Editing a minibinder against bacterial ribonuclease H

Target, ribonuclease H: MNIDIYTDGACSGNPGKGGWAYVIINKDEDSELLRGSGADPLTTNNRMELSAVINALKKAQTEYGTNGLCFSVYTDSQYVQQGISSWIFNWKKNNWKTASKQPVKNQDLWQELDKLSASLMPKWFWVKGHAGNKYNEICDNLAVSAMKTV

Starting binder: SLDEFAASLEFNEDEAETLDFFWKAIFRVEIRIRRRRESARSTTALREELAAIEARLERFLRRVEAR

The two are predicted to dock like this:
Amino acid sequence: MNIDIYTDGACSGNPGKGGWAYVIINKDEDSELLRGSGADPLTTNNRMELSAVINALKKAQTEYGTNGLCFSVYTDSQYVQQGISSWIFNWKKNNWKTASKQPVKNQDLWQELDKLSASLMPKWFWVKGHAGNKYNEICDNLAVSAMKTV
Amino acid sequence: SLDEFAASLEFNEDEAETLDFFWKAIFRVEIRIRRRRESARSTTALREELAAIEARLERFLRRVEAR
Repeated sequence: MNIDIYTDGACSGNPGKGGWAYVIINKDEDSELLRGSGADPLTTNNRMELSAVINALKKAQTEYGTNGLCFSVYTDSQYVQQGISSWIFNWKKNNWKTASKQPVKNQDLWQELDKLSASLMPKWFWVKGHAGNKYNEICDNLAVSAMKTV
Repeated sequence: SLDEFAASLEFNEDEAETLDFFWKAIFRVEIRIRRRRESARSTTALREELAAIEARLERFLRRVEAR
């Protein structure tokens, strides 16, 4: 079974009130399996984008495990895409320090995402905002709605 | 195009955050424009807002390119 995961984060400032959301899709049937959202009263855009993906993968792992499934994660965040596909390899080699020997920002979430990625082995796709995909717009609406609850 | 210009560049962590801000802002204005057109309402103010965001994004991309 092919599982598509759409995610989005929203934040009313940076820092500020934030929300995250995901929608999990059976790609073969183009049907929604699950959705989720959450909020944080004081956070950042990047933390909400990371939280969306982390919570989606945790839910997918709990509900489906890893056996015989193909996961594809869609994000509109270059930060998430570049981090998981490129920056994380050097961060791990350098014991999670930057070139200036400062801790990597959002290290807590990056370490959690790294574990989930190693377990589920998803394919990662960057999408420029909304390109006519209804699930991207649904995720944006859910994240913004969650943000407004705090 | 701004899409092609951005795709030709490499971004560090802070620059990726800034780029994401611009793309998200553009995305949300474009949704509002589409909804206005579906309701046969004026989109002039929103298109001016979009153009302003795109001008700021282009200036940002040129700064990234120049470093």

All structures and binding changes described here are computed predictions, and none has been checked by measurement.

Problem: Are D3E and W23Y tolerated in the starting binder without loss of predicted affinity?

Solution: Yes, and predicted affinity even improves. In the binder's first helix, Glu3 keeps the salt bridge to target Lys128. In its second, the smaller Tyr23 ring still lies against target Trp126 but trades Lys128 for Gln78. The backbone of binder Phe11 also gains a hydrogen bond to target Trp87. Neither edit can be credited alone. This mutant becomes the baseline, the best design so far, on which further edits are made and judged.

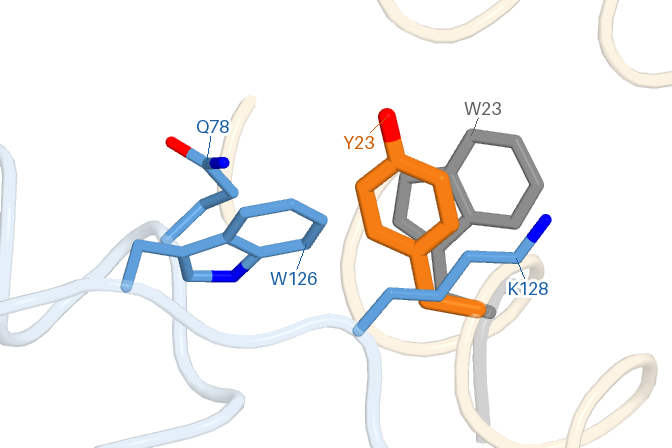
W23Y beside target Gln78, Trp126 and Lys128, with the old side chain gray, the new one orange and target residues blue. Throughout, dashed lines are the polar contacts of just the one model drawn; the discussion ignores those that don't recur across predictions.

Problem: N12F would impair predicted recognition of the target. True?

Solution: True, recognition is expected to suffer, so the baseline stays. This binder loop position only grazes target Trp87 as either Asn or Phe, so contacts do not explain the loss.

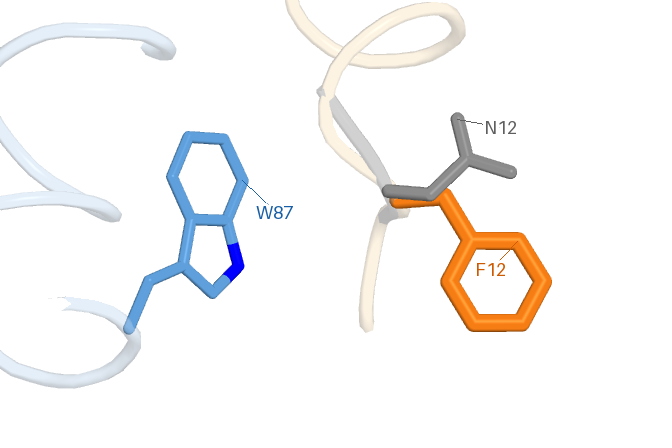
N12F near target Trp87.

Problem: Would you keep the A16L, I31M mutant or drop it?

Solution: Drop it; predicted binding suffers badly. In the binder's second helix, Ala16 nestles against target Gln78, Tyr79 and Trp87, whereas Leu16 exchanges Tyr79 for Gln82. Binder Met31 newly reaches target Glu137, but the backbone hydrogen bond to Trp87 disappears. Leucine may be too bulky here, though its effect is not isolated.

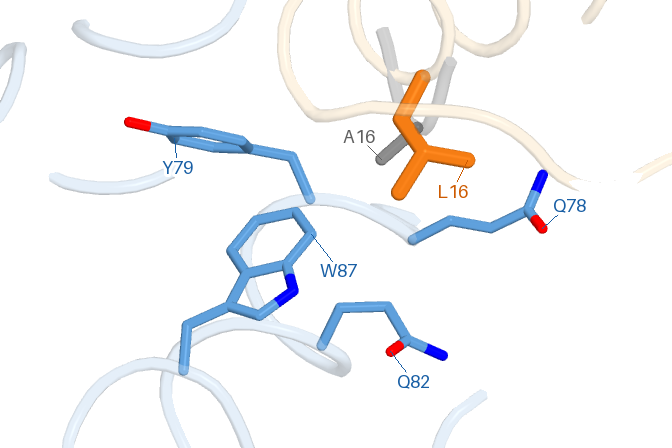
A16L among target Gln78, Tyr79, Gln82 and Trp87.

Problem: Can you tell whether E17Q with D20S improves or worsens modelled binding?

Solution: It worsens modelled binding greatly and is discarded. In the baseline's second helix, Glu17 hydrogen-bonds to target Asn14, and Asp20 to target Ser77 and the backbone of Gln78 and Tyr79. The mutant cannot be placed reliably on the target, perhaps because one or both carboxylates anchor the helix.

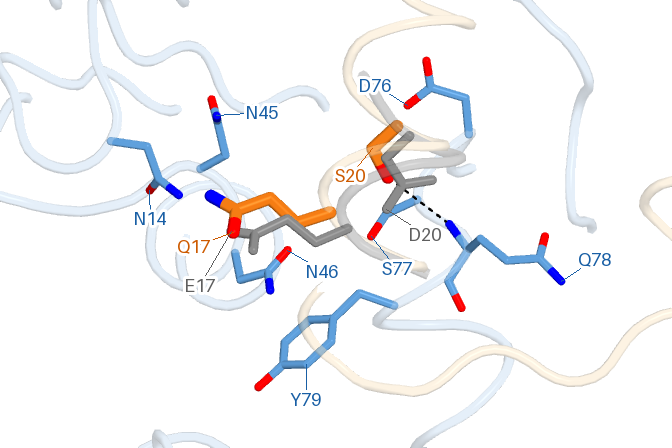
D20S and E17Q with target Asn14, Asn46, Ser77, Gln78 and Tyr79.

Problem: Do L19F and R28M leave predicted affinity intact?

Solution: Yes, predicted affinity is about the same, and the baseline stands. On the binder's second helix, Phe19 keeps leucine's contact with target Gln78 and adds Trp126, while Met28 gives up arginine's salt bridge to target Asp140. The effects may cancel, or both may be small.

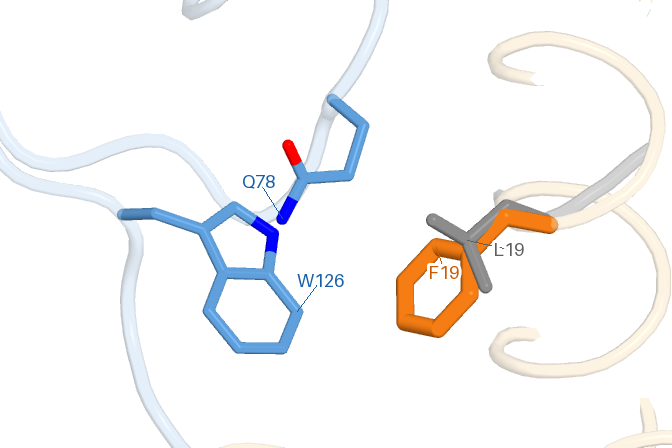
L19F beside target Gln78 and Trp126.

Problem: Is E13Q tolerated without loss of computed affinity?

Solution: No, computed affinity falls, so Glu13 stays. At the start of the binder's second helix, both side chains rest against target Tyr79, Trp87 and Trp91. These contacts offer no explanation, although a negative charge often stabilizes a helix's first turn.

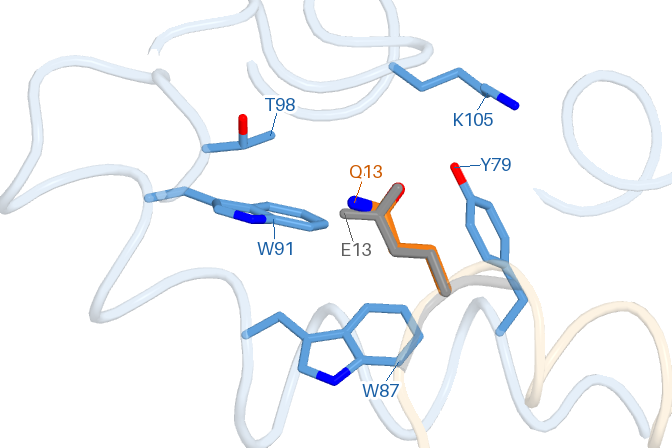
E13Q with target Tyr79, Trp87, Trp91 and Lys105.

Problem: D14W would impair modelled recognition. True?

Solution: True, modelled recognition is impaired, and the edit is dropped. Asp14, early in the binder's second helix, forms a salt bridge with target Lys105. Tryptophan finds no lasting contact, so the lost charge pair is the likely cause.

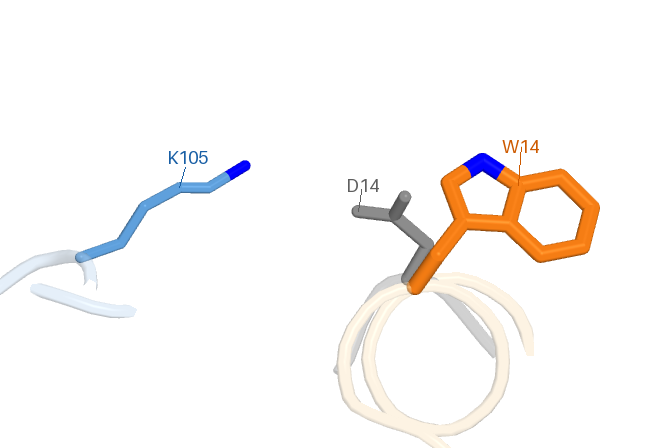
D14W near target Lys105.

Problem: Would you keep or drop the mutant carrying E3R and N12R?

Solution: Drop it; binding is predicted to be far weaker. Binder Arg3 puts a positive charge beside target Lys128, where Glu3 makes a salt bridge. In the binder's loop, Arg12 still only brushes target Trp87, and Phe11 loses its backbone hydrogen bond to that residue. Charge repulsion is plausible, but either edit could contribute.

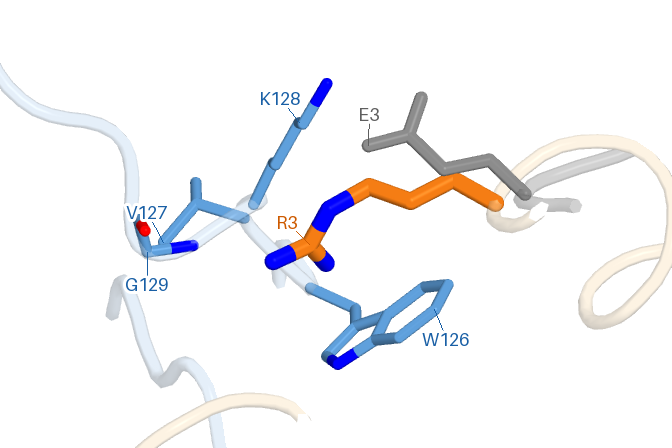
E3R beside target Trp126, Val127, Lys128 and Gly129.

Problem: Can you tell whether S8T with F27G improves or worsens predicted binding?

Solution: It improves predicted binding and becomes the baseline. Position 8, in the binder's first helix, has no stable target contact before or after. In its second helix, Phe27 lies against target Gly129, His130, Glu137 and Asp140, whereas Gly27 scarcely reaches His130. Binder Ile31 now meets that histidine in place of Glu30. Removing the ring may let the helix settle better, although the edits are not tested separately.

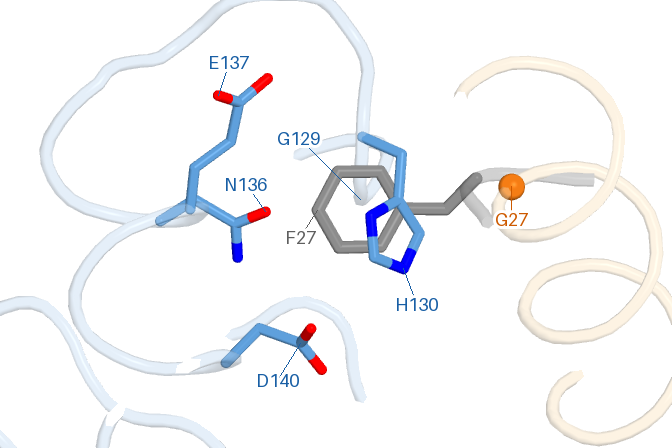
F27G with target Gly129, His130, Glu137 and Asp140.

Problem: Do E3D and F5L leave the binder's expected affinity intact?

Solution: Yes, expected affinity holds about level, and neither edit is adopted. In the current baseline, Glu3 leans on target Trp126, while Asp3 instead forms a salt bridge with target Lys128. Position 5, also in the binder's first helix, makes no persistent contact either way. Either acid appears acceptable at position 3.

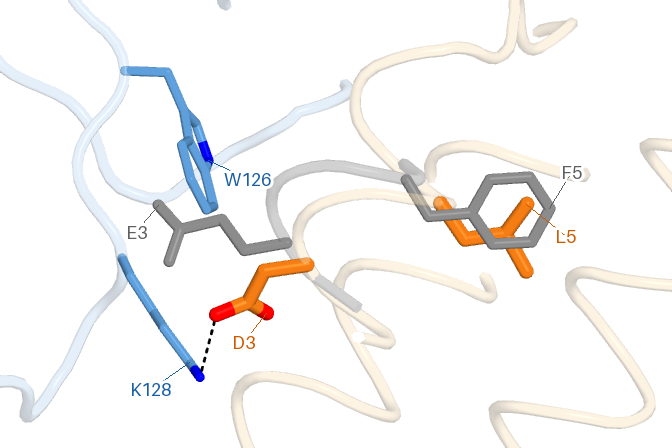
E3D and F5L with target Trp126 and Lys128.

Problem: Is E13P tolerated without loss of modelled affinity?

Solution: Yes, and modelled affinity even rises, making this the baseline. Binder Glu13 by now touches only target Trp87 and Trp91. Pro13 adds target Tyr79, and binder Phe11 gains contact with target Gln82. Proline often fits a helix's first turn, and its compact, nonpolar ring probably suits this aromatic cluster.

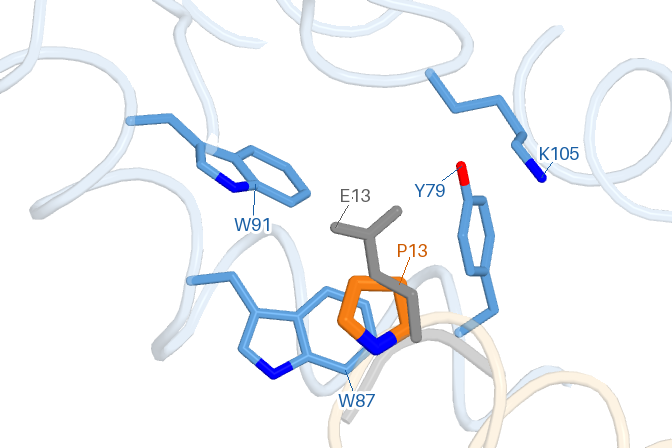
E13P among target Tyr79, Trp87, Trp91 and Lys105.

Problem: F11P with N12T would impair predicted recognition. True?

Solution: Not true; predicted recognition stays steady, and the baseline is unchanged. In the binder's loop, Pro11 preserves both the contact with target Gln82 and the backbone hydrogen bond to Trp87. Binder Thr12, like Asn12, only skims that tryptophan. The backbone at position 11 may matter more than the aromatic ring.

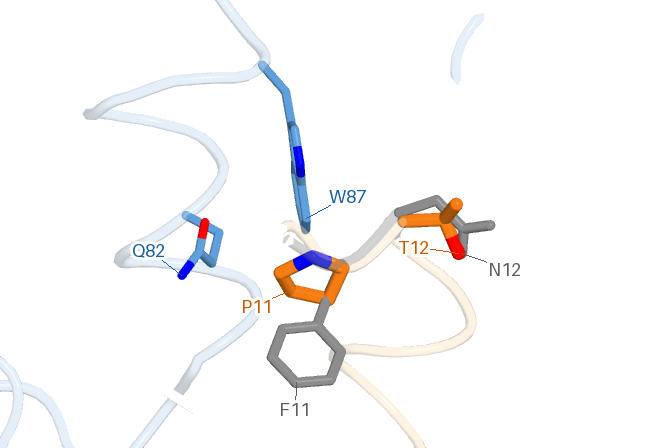
F11P and N12T near target Gln82 and Trp87.

Problem: Would you keep the P13E, Y23W mutant or drop it?

Solution: Drop it; computed binding suffers. Binder Glu13 retains only target Trp87 of proline's aromatic partners, and binder Trp23 swaps target Gln78 for Lys128. Both edits restore starting residues, so the loss agrees with the earlier gains without showing each edit's share.

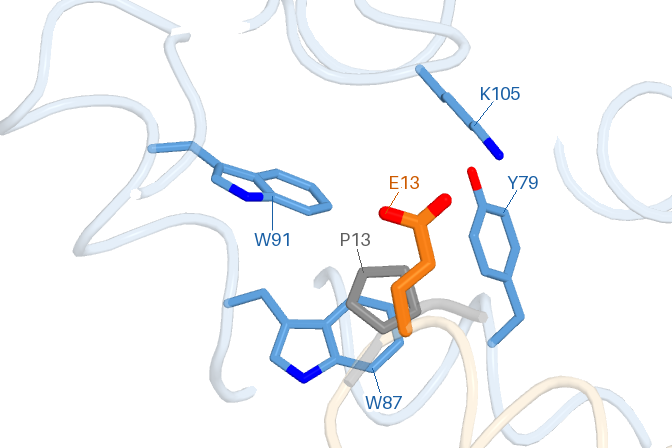
P13E with target Tyr79, Trp87, Trp91 and Lys105.

Problem: Can you tell whether P13L with I31N improves or worsens expected binding?

Solution: Expected binding worsens sharply, and the pair is rejected. In the baseline, Pro13 sits against the target's aromatic cluster and Ile31 against target His130. The mutant has no dependable bound model, so blaming either leucine's shape or asparagine's polarity is conjecture.

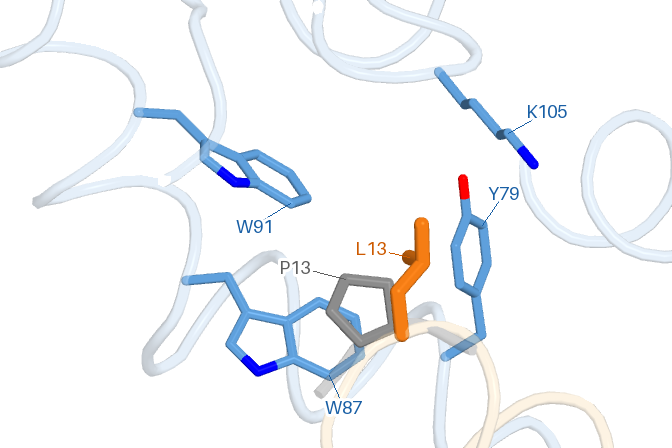
P13L beside target Tyr79, Trp87, Trp91 and Lys105.

Problem: Do P13M and E17Y leave predicted affinity intact?

Solution: No, predicted affinity drops steeply, so the baseline remains. The binder loses proline's rigid ring and the Glu17 carboxylate that hydrogen-bonds to target Asn14. Either loss could matter, but the mutant's placement is too uncertain to reveal new contacts.

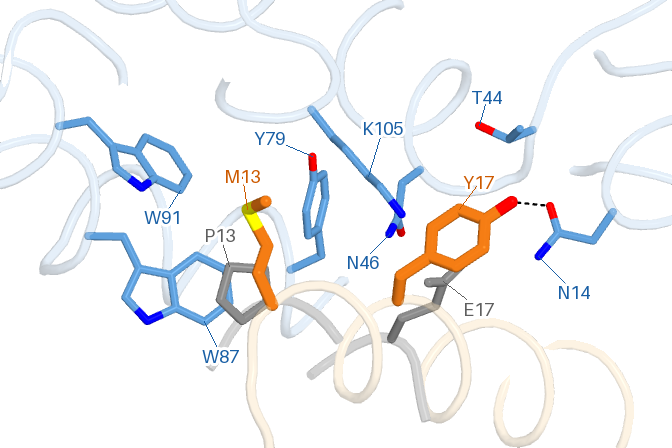
P13M and E17Y with target Asn14, Asn46, Tyr79, Trp87 and Trp91.

Problem: Is E17G tolerated without loss of computed affinity?

Solution: No, computed affinity declines, and Glu17 is retained. This binder glutamate hydrogen-bonds to target Asn14 and rests against Asn46, while glycine makes only glancing contact with target Asn46 and Tyr79. The salt bridge from binder Glu30 to target Lys128 also goes. Lost polar contacts and a more flexible helix may both contribute.

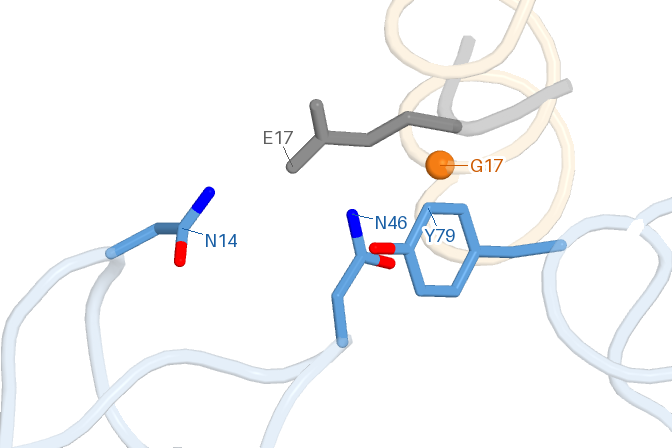
E17G near target Asn14, Asn46 and Tyr79.

Problem: R28S would impair modelled recognition. True?

Solution: Not true; modelled recognition is about unchanged, and the baseline keeps Arg28. This second-helix arginine now hardly reaches target His130, and serine makes no regular contact, so there is apparently little to lose.

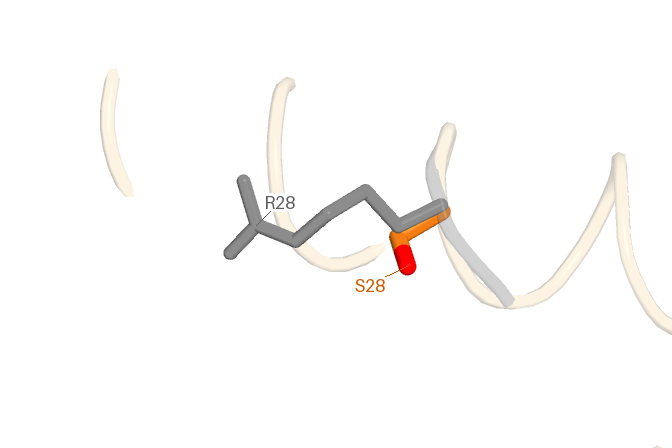
R28S, with no target residue close enough to be drawn.

The best design overall carries D3E, S8T, E13P, W23Y and F27G, and is predicted to bind far better than the starting binder.

Final binder: SLEEFAATLEFNPDEAETLDFFYKAIGRVEIRIRRRRESARSTTALREELAAIEARLERFLRRVEAR

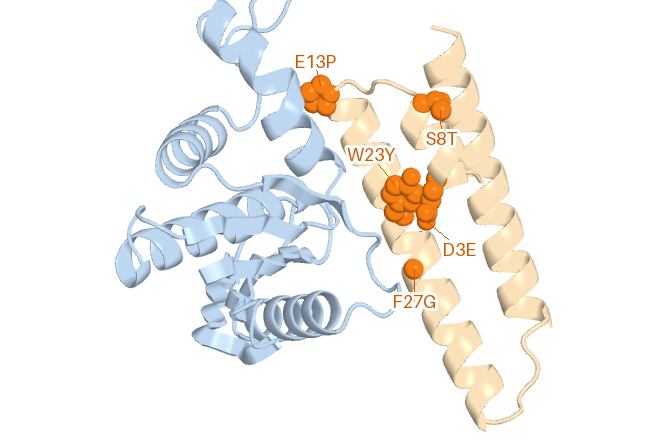
The final complex, with the target pale blue, the binder pale orange and side chains that differ from the start as orange spheres.

For this target, the predictions favor a binder helix with a polar center. Binder Asp14 pairs with target Lys105, Glu17 with target Asn14, and Asp20 with target Ser77 and the neighboring backbone. Binder Lys24, never edited, forms salt bridges with target Asp8, Glu49 and Asp76. Acids at binder positions 3 and 30 complement target Lys128.

Around that center, the predictions favor proline at binder position 13 and a small side chain such as Ala16 against the target's aromatic cluster. They also favor binder Tyr23 against target Gln78 and Trp126, and tiny Gly27 with nonpolar Ile31 near target His130. Among these packing positions, only 13 is tested alone. Binder positions 11, 19 and 28 appear more forgiving. The predictions argue against removing the acids at binder positions 14 and 17 or placing phenylalanine at 12 and, on the evidence of paired edits, against losing Asp20, enlarging Ala16 or putting a positive charge beside target Lys128.